Nanobody replacements against a DUF4399 domain

A phenylalanine, set on a strand right after a histidine, marked the binding site on the target, a DUF4399 domain-containing protein from Gammaproteobacteria. Around it lay hydrophobic strand residues and loops carrying a methionine and a lysine. The binder was a 122-residue nanobody, numbered sequentially along its chain. All structures and outcomes came from prediction, and real binding could differ.

Target sequence: MDKTFKVKFGVEGIALAPAGDQTANTGHHHLLIDVDQLPAENLPIPMDANHLHFGKAQTETEVTLTPGKHTLQLELGDKNHVPFNPVIVSKKITVTVK

Starting nanobody: EVQLQASGGGFVQPGGSLRLSCAASGSTFSNYVIGWFRQAPGKEREFVSAINNPRVTVSYYADSVKGRFTISRDNSKNTVYLQMNSLRAEDTATYYCAPTGIDGDYREGIYWGQGTQVTVSS

Structure prediction before any mutation:
């Protein structure tokens, strides 16, 4: 059964909470979903189904995950979607949905 | 790049519903975030909603359509749908779909196509 989470963005990392939790953090975040290796430095972070760009100072999003193991990680990008040097990333978290 | 075709527009009374379709041909459709935009005459194109991947689904909506519009995706048909309920006159616009970022950012040079007209009127 699919399960919906609220993903909260922060400089230190990602926090998971049940839907409806209002805790917030700020930044220009890219949510990396099921991405094993960080994108190439000095190039824009990809804008695709596994690299979600949140460029409007969003502090959270809802994510619905199907059963199985998933990974989530944040990476900060500048206004041109290029990673900072050194890269600023959260820890990669693993979520398993039964 | 990938070209997408929007369809399903029409005339509807306020409070009514329409379902728009955004179809792609011959591409790796599942790799794209697909977004809906709309443009009324004399206004700038504005973001409506976007969806990424059905296996790890993130859906995002402009505040003006939350609770009334639902975006969904069927990768077996290379199609994204926008179910529009409780339509209002302010929803009148030409609707376009395109590969985008989840919050409506997009690369320059994107192909918008002709779009599909939605008219909400008494």
């Amino acid at each position: 059964m699919d399960k919906t989470f609220k993903v909260k963005f922060g400089v230190e990392g990602i926090a998971l909470a049940p839907a409806g939790d209002q805790t917030a953090n700020t930044g220009h975040h890219h949510l990396l979903i099921d991405v094993d290796q960080l994108p190439a430095e000095n190039l824009p972070i990809p804008m695709d189904a596994n690299h979600l760009h949140f460029g409007k100072a969003q502090t959270e999003t809802e994510v619905t995950l199907t059963p199985g193991k998933h990974t989530l990680q944040l990476e900060l990008g500048d206004k041109n979607h290029v990673p900072f040097n050194p890269v600023i990333v959260s820890k990669k978290i693993t979520v398993t949905v039964k | 790049e990938v070209q997408l075709q929007a369809s399903g527009g029409g005339f509807v009374q306020p409070g009514g519903s329409l379902r728009l379709s955004c179809a792609a041909s011959g591409s790796t459709f599942s790799n794209y975030v697909i977004g809906w935009f709309r443009q009324a005459p004399g206004k700038e194109r504005e973001f409506v909603s976007a969806i990424n991947n059905p296996r790890v689904t993130v859906s995002y909506y402009a505040d003006s359509v939350k609770g009334r519009f639902t975006i969904s995706r069927d990768n077996s048909k290379n199609t994204v749908y926008l179910q529009m309920n409780s339509l209002r006159a302010e929803d009148t616009a030409t609707y376009y779909c395109a590969p985008t970022g989840i919050d409506g950012d997009y690369r320059e040079g994107i192909y918008w196509g002709q779009g599909t007209q939605v008219t909400v009127s008494s």

In the starting model, the nanobody's CDR1 met target D48 and A49. Its CDR2 ran along target V63 to T66, and its CDR3 reached target M47 and H53 to K56. Each mutant was built on the current lead, initially this design, and compared with it. All replacements were in the nanobody.

1. R55I, in CDR2, was disfavored by the calculation. The arginine had hydrogen-bonded to target T66, including a backbone-to-backbone bond. The mutant could not be placed reliably on the target, though a β-branched side chain may have suited this part of the loop poorly.

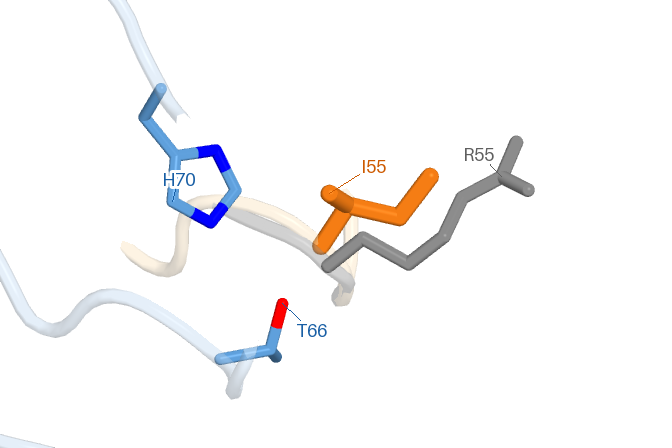
R55I near target T66 and H70, with the old side chain gray, the new one orange and target residues blue. In every panel, a dashed line is a polar contact in that particular model; the description keeps to bonds found in a majority of the models.

2. V56I and T57I in CDR2, with D105T in CDR3, were expected to hurt. Binder V56 had packed against target I33, V63, L65 and H70, and binder T57 had paired its backbone with target T64. Binder D105 had touched target M47 and hydrogen-bonded to H53. No dependable complex emerged, so the loss could not be traced to one replacement.

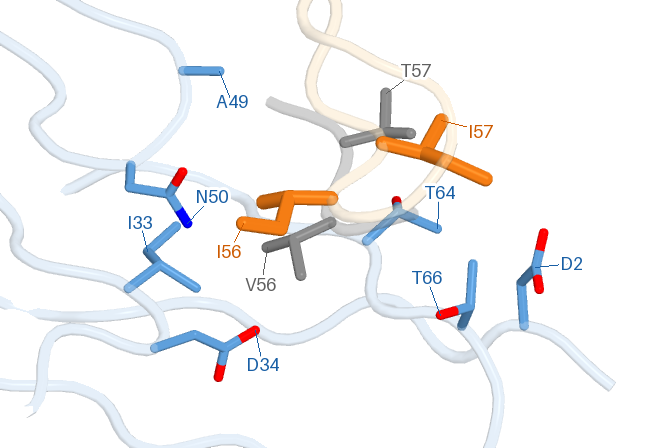
V56I and T57I with nearby target residues, including I33, N50 and T64.

3. P54D and T57I in CDR2, with I110G in CDR3, gave a large predicted gain and became the current lead. Binder I57 kept the backbone bond to target T64 and added packing against it, plausibly because isoleucine retains threonine's strand-friendly branching while offering more nonpolar surface. Binder residue 54 only grazed target T66 before and after, and residue 110 had no lasting contact. The credit belonged to the set.

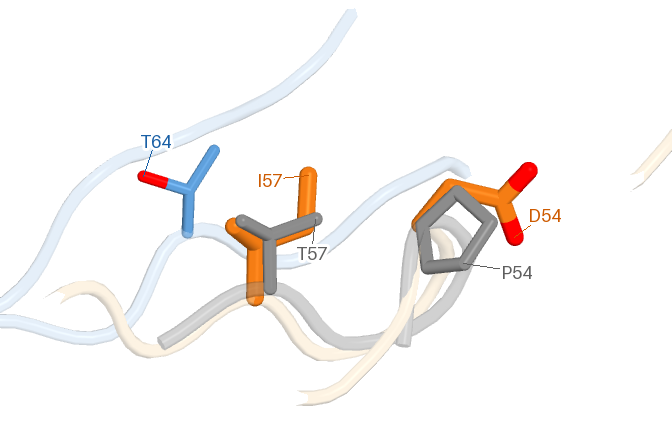
T57I and P54D shown with target T64.

4. With R55I and I57L in CDR2 and D103F in CDR3, computed binding went down sharply. In the current lead, binder R55 bonded to target T66 and formed a salt bridge with D34, while binder I57 lay against target T64. Binder D103 hydrogen-bonded to target G55, K56 and Q58. The mutant's position was unresolved, but it had given up polar side chains at both ends of the interface.

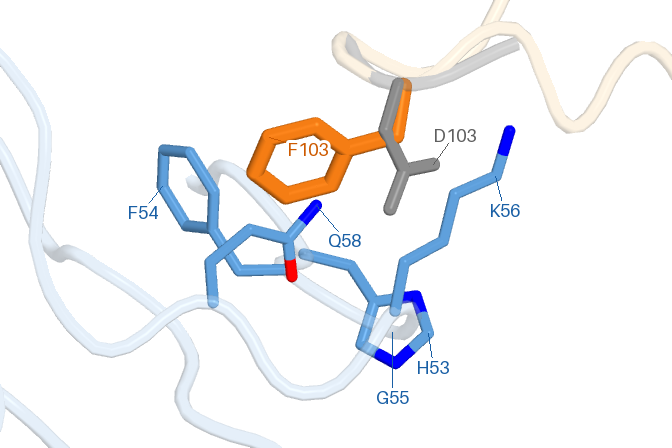
D103F, laid onto the earlier design's pose, beside target H53 to K56 and Q58.

5. V56I in CDR2, with D105T and R107N in CDR3, was expected to enhance affinity, and all were carried forward. Binder I56 still packed on target I33 and L65, exchanging H70 for N50. Binder T105 traded the aspartate's salt bridge with target K56 for hydrogen bonds to H53 and the G55 backbone, plus packing on G55 and K56. Binder N107 brushed target M47.

Elsewhere, binder D103 gained contact with target F54 and binder Y106 with target H30, while binder R55 lost its salt bridge. V56I and D105T had both been in the second mutant, so their value seemed to depend on the accompanying replacements.

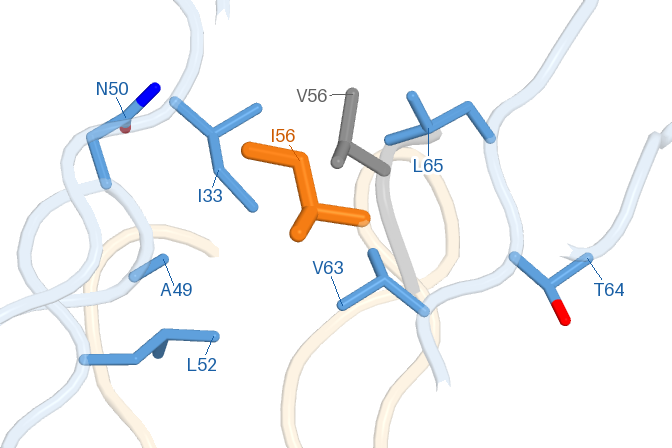
V56I among target residues including I33, N50, L52, V63 and L65.

6. F29L, in CDR1, left computed binding about the same and was not kept. Neither side chain made steady contact with the target, and the smaller hydrophobic residue appeared to be tolerated.

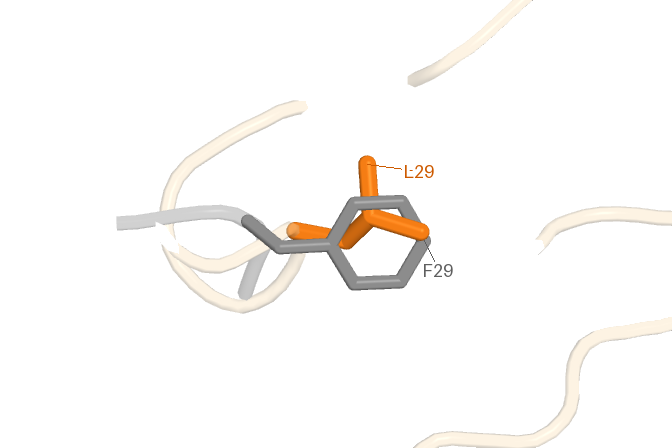
F29L, with no target residue close enough to be drawn.

7. R55L, in CDR2, was strongly disfavored by the calculation. The arginine's backbone bond to target T66 disappeared, and the leucine only skimmed target T64, L65 and T66. Since leucine is not β-branched, branching alone could not explain the results at this position. Arginine may have helped hold the loop where its backbone could pair.

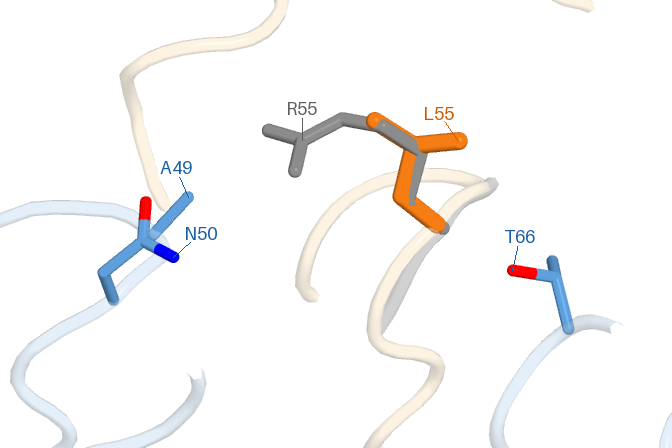
R55L near target A49, N50 and T66.

8. The CDR2 replacements N52F, R55H and I56Q brought a large predicted loss. Binder N52 had hydrogen-bonded to the backbone of target A49, which a phenylalanine side chain cannot do. Binder R55 had paired with target T66, and glutamine put a polar group where binder I56 had met target I33 and L65. Any of these could have mattered, as the model settled on no clear arrangement.

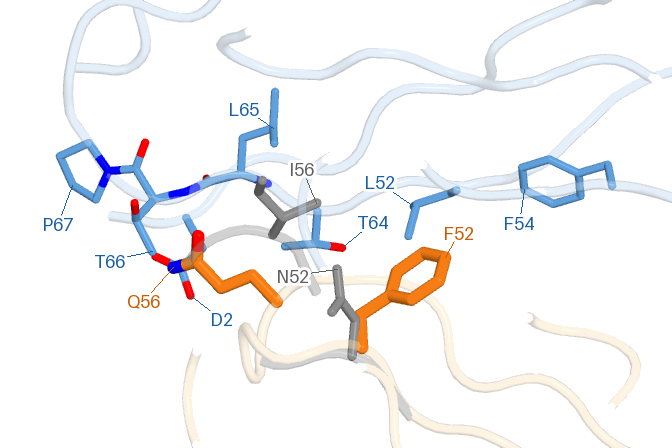
I56Q and N52F, laid onto the earlier design's pose, near target residues including L52, F54 and L65.

9. N31K in CDR1, R55Q in CDR2 and D103S in CDR3 were expected to reduce affinity greatly. Binder K31 preserved the backbone bond to target A49, but binder Q55, like leucine before it, lost the one to target T66. Binder S103 bonded to the backbone of target H53 and G55, without the aspartate's contacts to F54, K56 and Q58. Binder Y106 also lost target H30 and I45, suggesting a wider disturbance of CDR3.

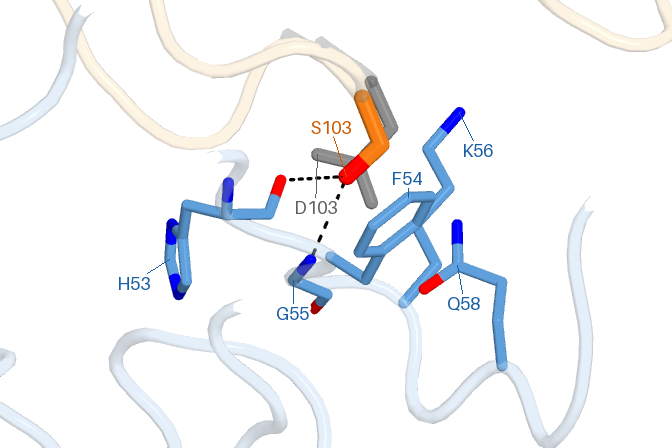
D103S beside target H53 to K56 and Q58.

10. Computed binding fell steeply with D103N alone, in CDR3. The aspartate had packed on target F54 and K56 and hydrogen-bonded to Q58 and the backbone of G55 and K56. Asparagine is almost the same size, yet it yielded no trustworthy complex. This suggested a need for the carboxylate, whose oxygens both accept hydrogen bonds and whose charge complements the target lysine.

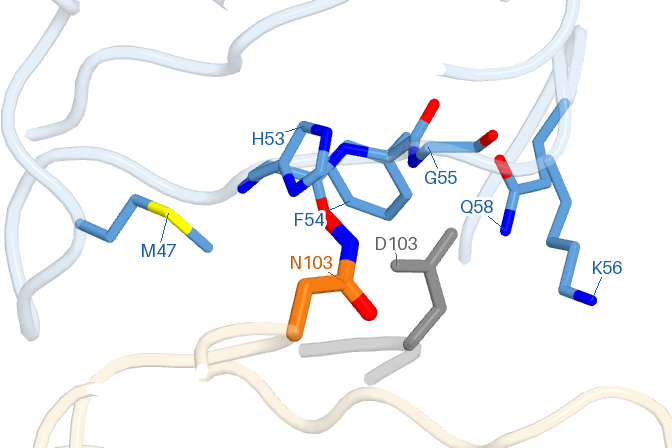
D103N with target M47, H53 to K56 and Q58.

11. G101D, in CDR3, was expected to hurt. The glycine had made only glancing contact with target M47 and H53, whereas the aspartate packed on the first and hydrogen-bonded to the second. However, binder T105 lost its own bond to target H53, binder Y106 left target H30, and binder I56 left target N50. The added side chain apparently gained its contacts at the expense of others.

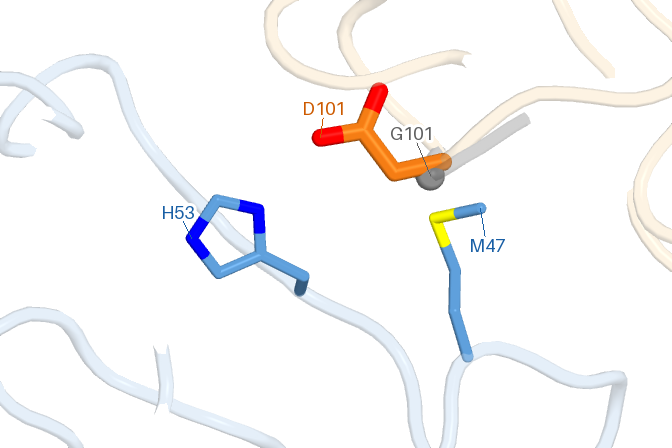
G101D next to target M47 and H53.

12. The calculation weighed heavily against N52L and I57K in CDR2 combined with Y106W in CDR3. Binder N52 had bonded to target A49, and binder I57 had packed on target T64. Binder Y106 had nestled among target H30, M47, H53 and H81 while hydrogen-bonding to the I45 backbone. Tryptophan is bulkier and lacks the hydroxyl, but with the complex uncertain, its share of the loss was unknown.

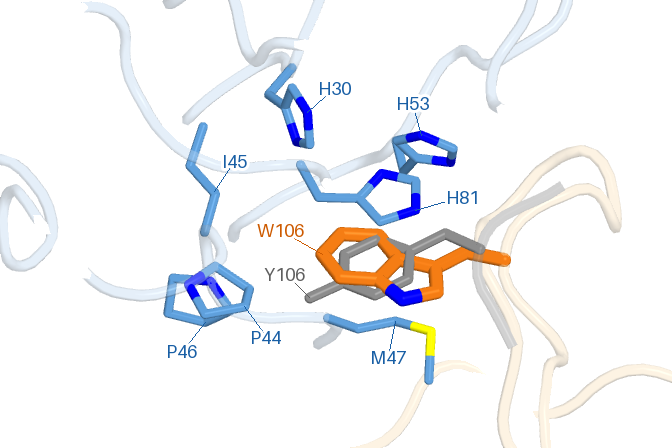
Y106W among target H30, P44 to M47, H53 and H81.

13. T100N, in CDR3, produced a large predicted loss. Both residues made only slight contact with target M47, so the local contacts did not explain it. Packing was lost between binder D103 and target F54, binder Y106 and target H30, and binder I56 and target N50. The threonine may have supported the shape of CDR3.

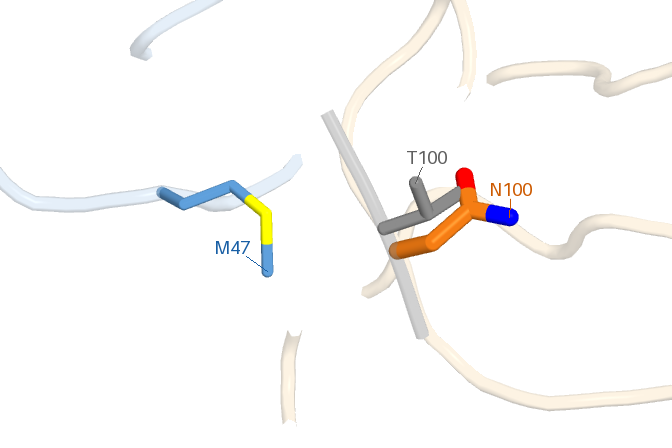
T100N near target M47.

14. V33L in CDR1, I56Y in CDR2 and D103I in CDR3 were expected to hurt badly. Binder V33 had lightly touched target D48, A49 and L52, and binder I56 had fitted against target I33, N50 and L65. No convincing placement was found. Tyrosine may have crowded that patch, though removing the binder's D103 carboxylate had already been costly on its own.

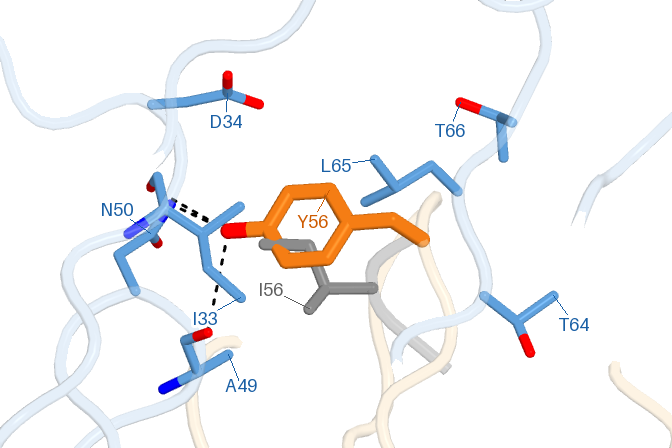
I56Y with target residues including I33, N50 and L65.

15. Computed binding went down with I57T in CDR2 and T105S and N107Y in CDR3. Binder T57 kept the backbone bond to target T64 but lost the packing. Binder S105 stayed against target G55 and K56 without the hydrogen bonds to H53 and G55, so threonine's methyl group may have helped orient the hydroxyl. Binder residue 107 remained marginal to target M47, and binder Y106 lost target H30 and I45.

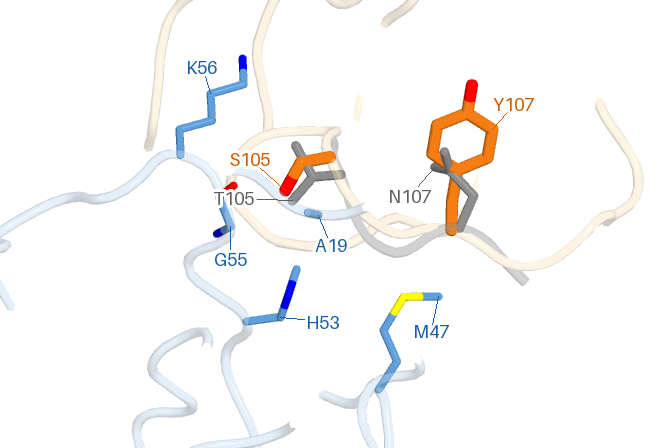
T105S and N107Y near target A19, M47, H53, G55 and K56.

16. E108R, in CDR3, was favored by the calculation and became the current lead. The glutamate had packed on target M47, which the arginine merely grazed. Meanwhile, binder G101 gained a backbone-to-backbone hydrogen bond with target H53. The benefit was probably indirect, through a better seating of the loop.

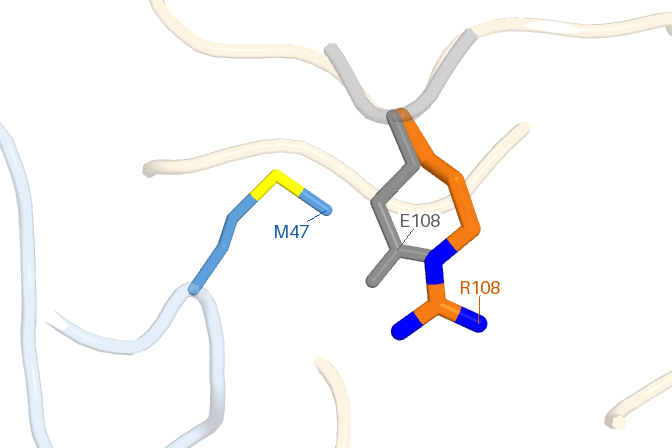
E108R beside target M47.

17. N31K in CDR1, with I102Y and T105R in CDR3, was expected to reduce affinity substantially. Binder N31 had paired with the backbone of target A49, binder I102 had packed on target F54, and binder T105 had bonded to target H53 and G55. The model gave no reliable complex. Both CDR3 replacements added bulk, and arginine brought positive charge to a position beside target K56, either of which could have interfered.

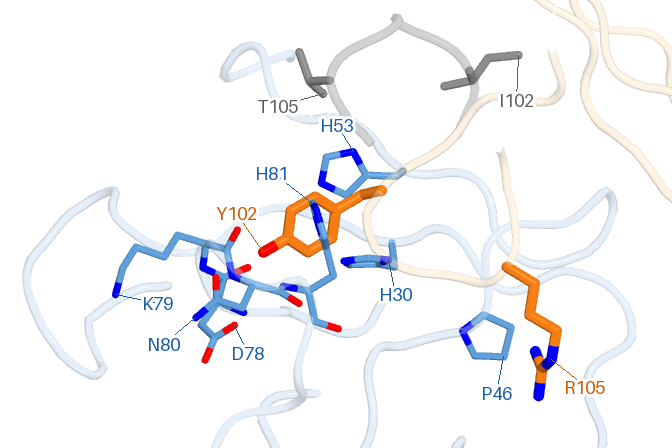
I102Y and T105R, laid onto the earlier design's pose, near target residues including H30, H53 and H81.

The best design overall was mutant 16, carrying P54D, V56I, T57I, D105T, R107N, E108R and I110G. Its predicted binding was far better than the start's, and its interface was modelled with confidence.

Final nanobody: EVQLQASGGGFVQPGGSLRLSCAASGSTFSNYVIGWFRQAPGKEREFVSAINNDRIIVSYYADSVKGRFTISRDNSKNTVYLQMNSLRAEDTATYYCAPTGIDGTYNRGGYWGQGTQVTVSS

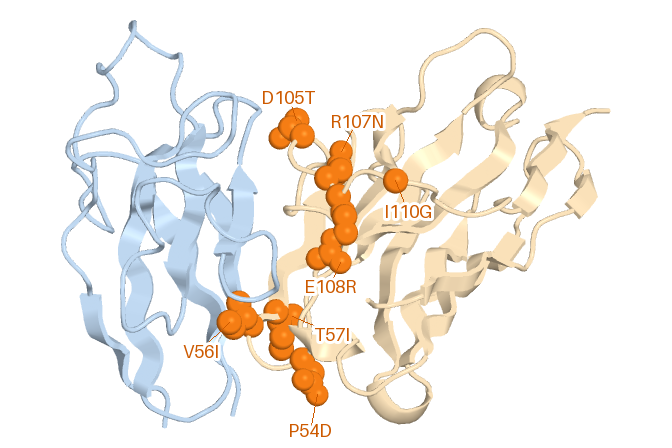
The whole final complex, with the target pale blue, the binder pale orange and side chains that differ from the start as orange spheres.

Along the target's V63 to T66 stretch, the predictions favored backbone pairing supported by branched hydrophobic side chains. Binder R55 and I57 paired with target T64 and T66, binder I56 covered target I33 and L65, and binder V58 covered target L52 and V63. The isoleucines were favored only as parts of combinations. Binder N31 and N52 held target A49, and framework Y60 bonded to target Q58.

Around target H53 to K56, the predictions favored a compact CDR3, with glycine at binder position 101, aspartate at 103 and threonine at 105. Binder I102 packed on target F54, and binder Y106 lay among the target histidines and M47. Threonine at 100 and arginine at 108 were preferred despite little direct contact.

The clearest things to avoid, by the calculation, were hydrophobic substitutes for binder R55, neutralizing D103, and placing asparagine at 100 or aspartate at 101. Large aromatic replacements at the interface also fared poorly, though they were only tested alongside other changes.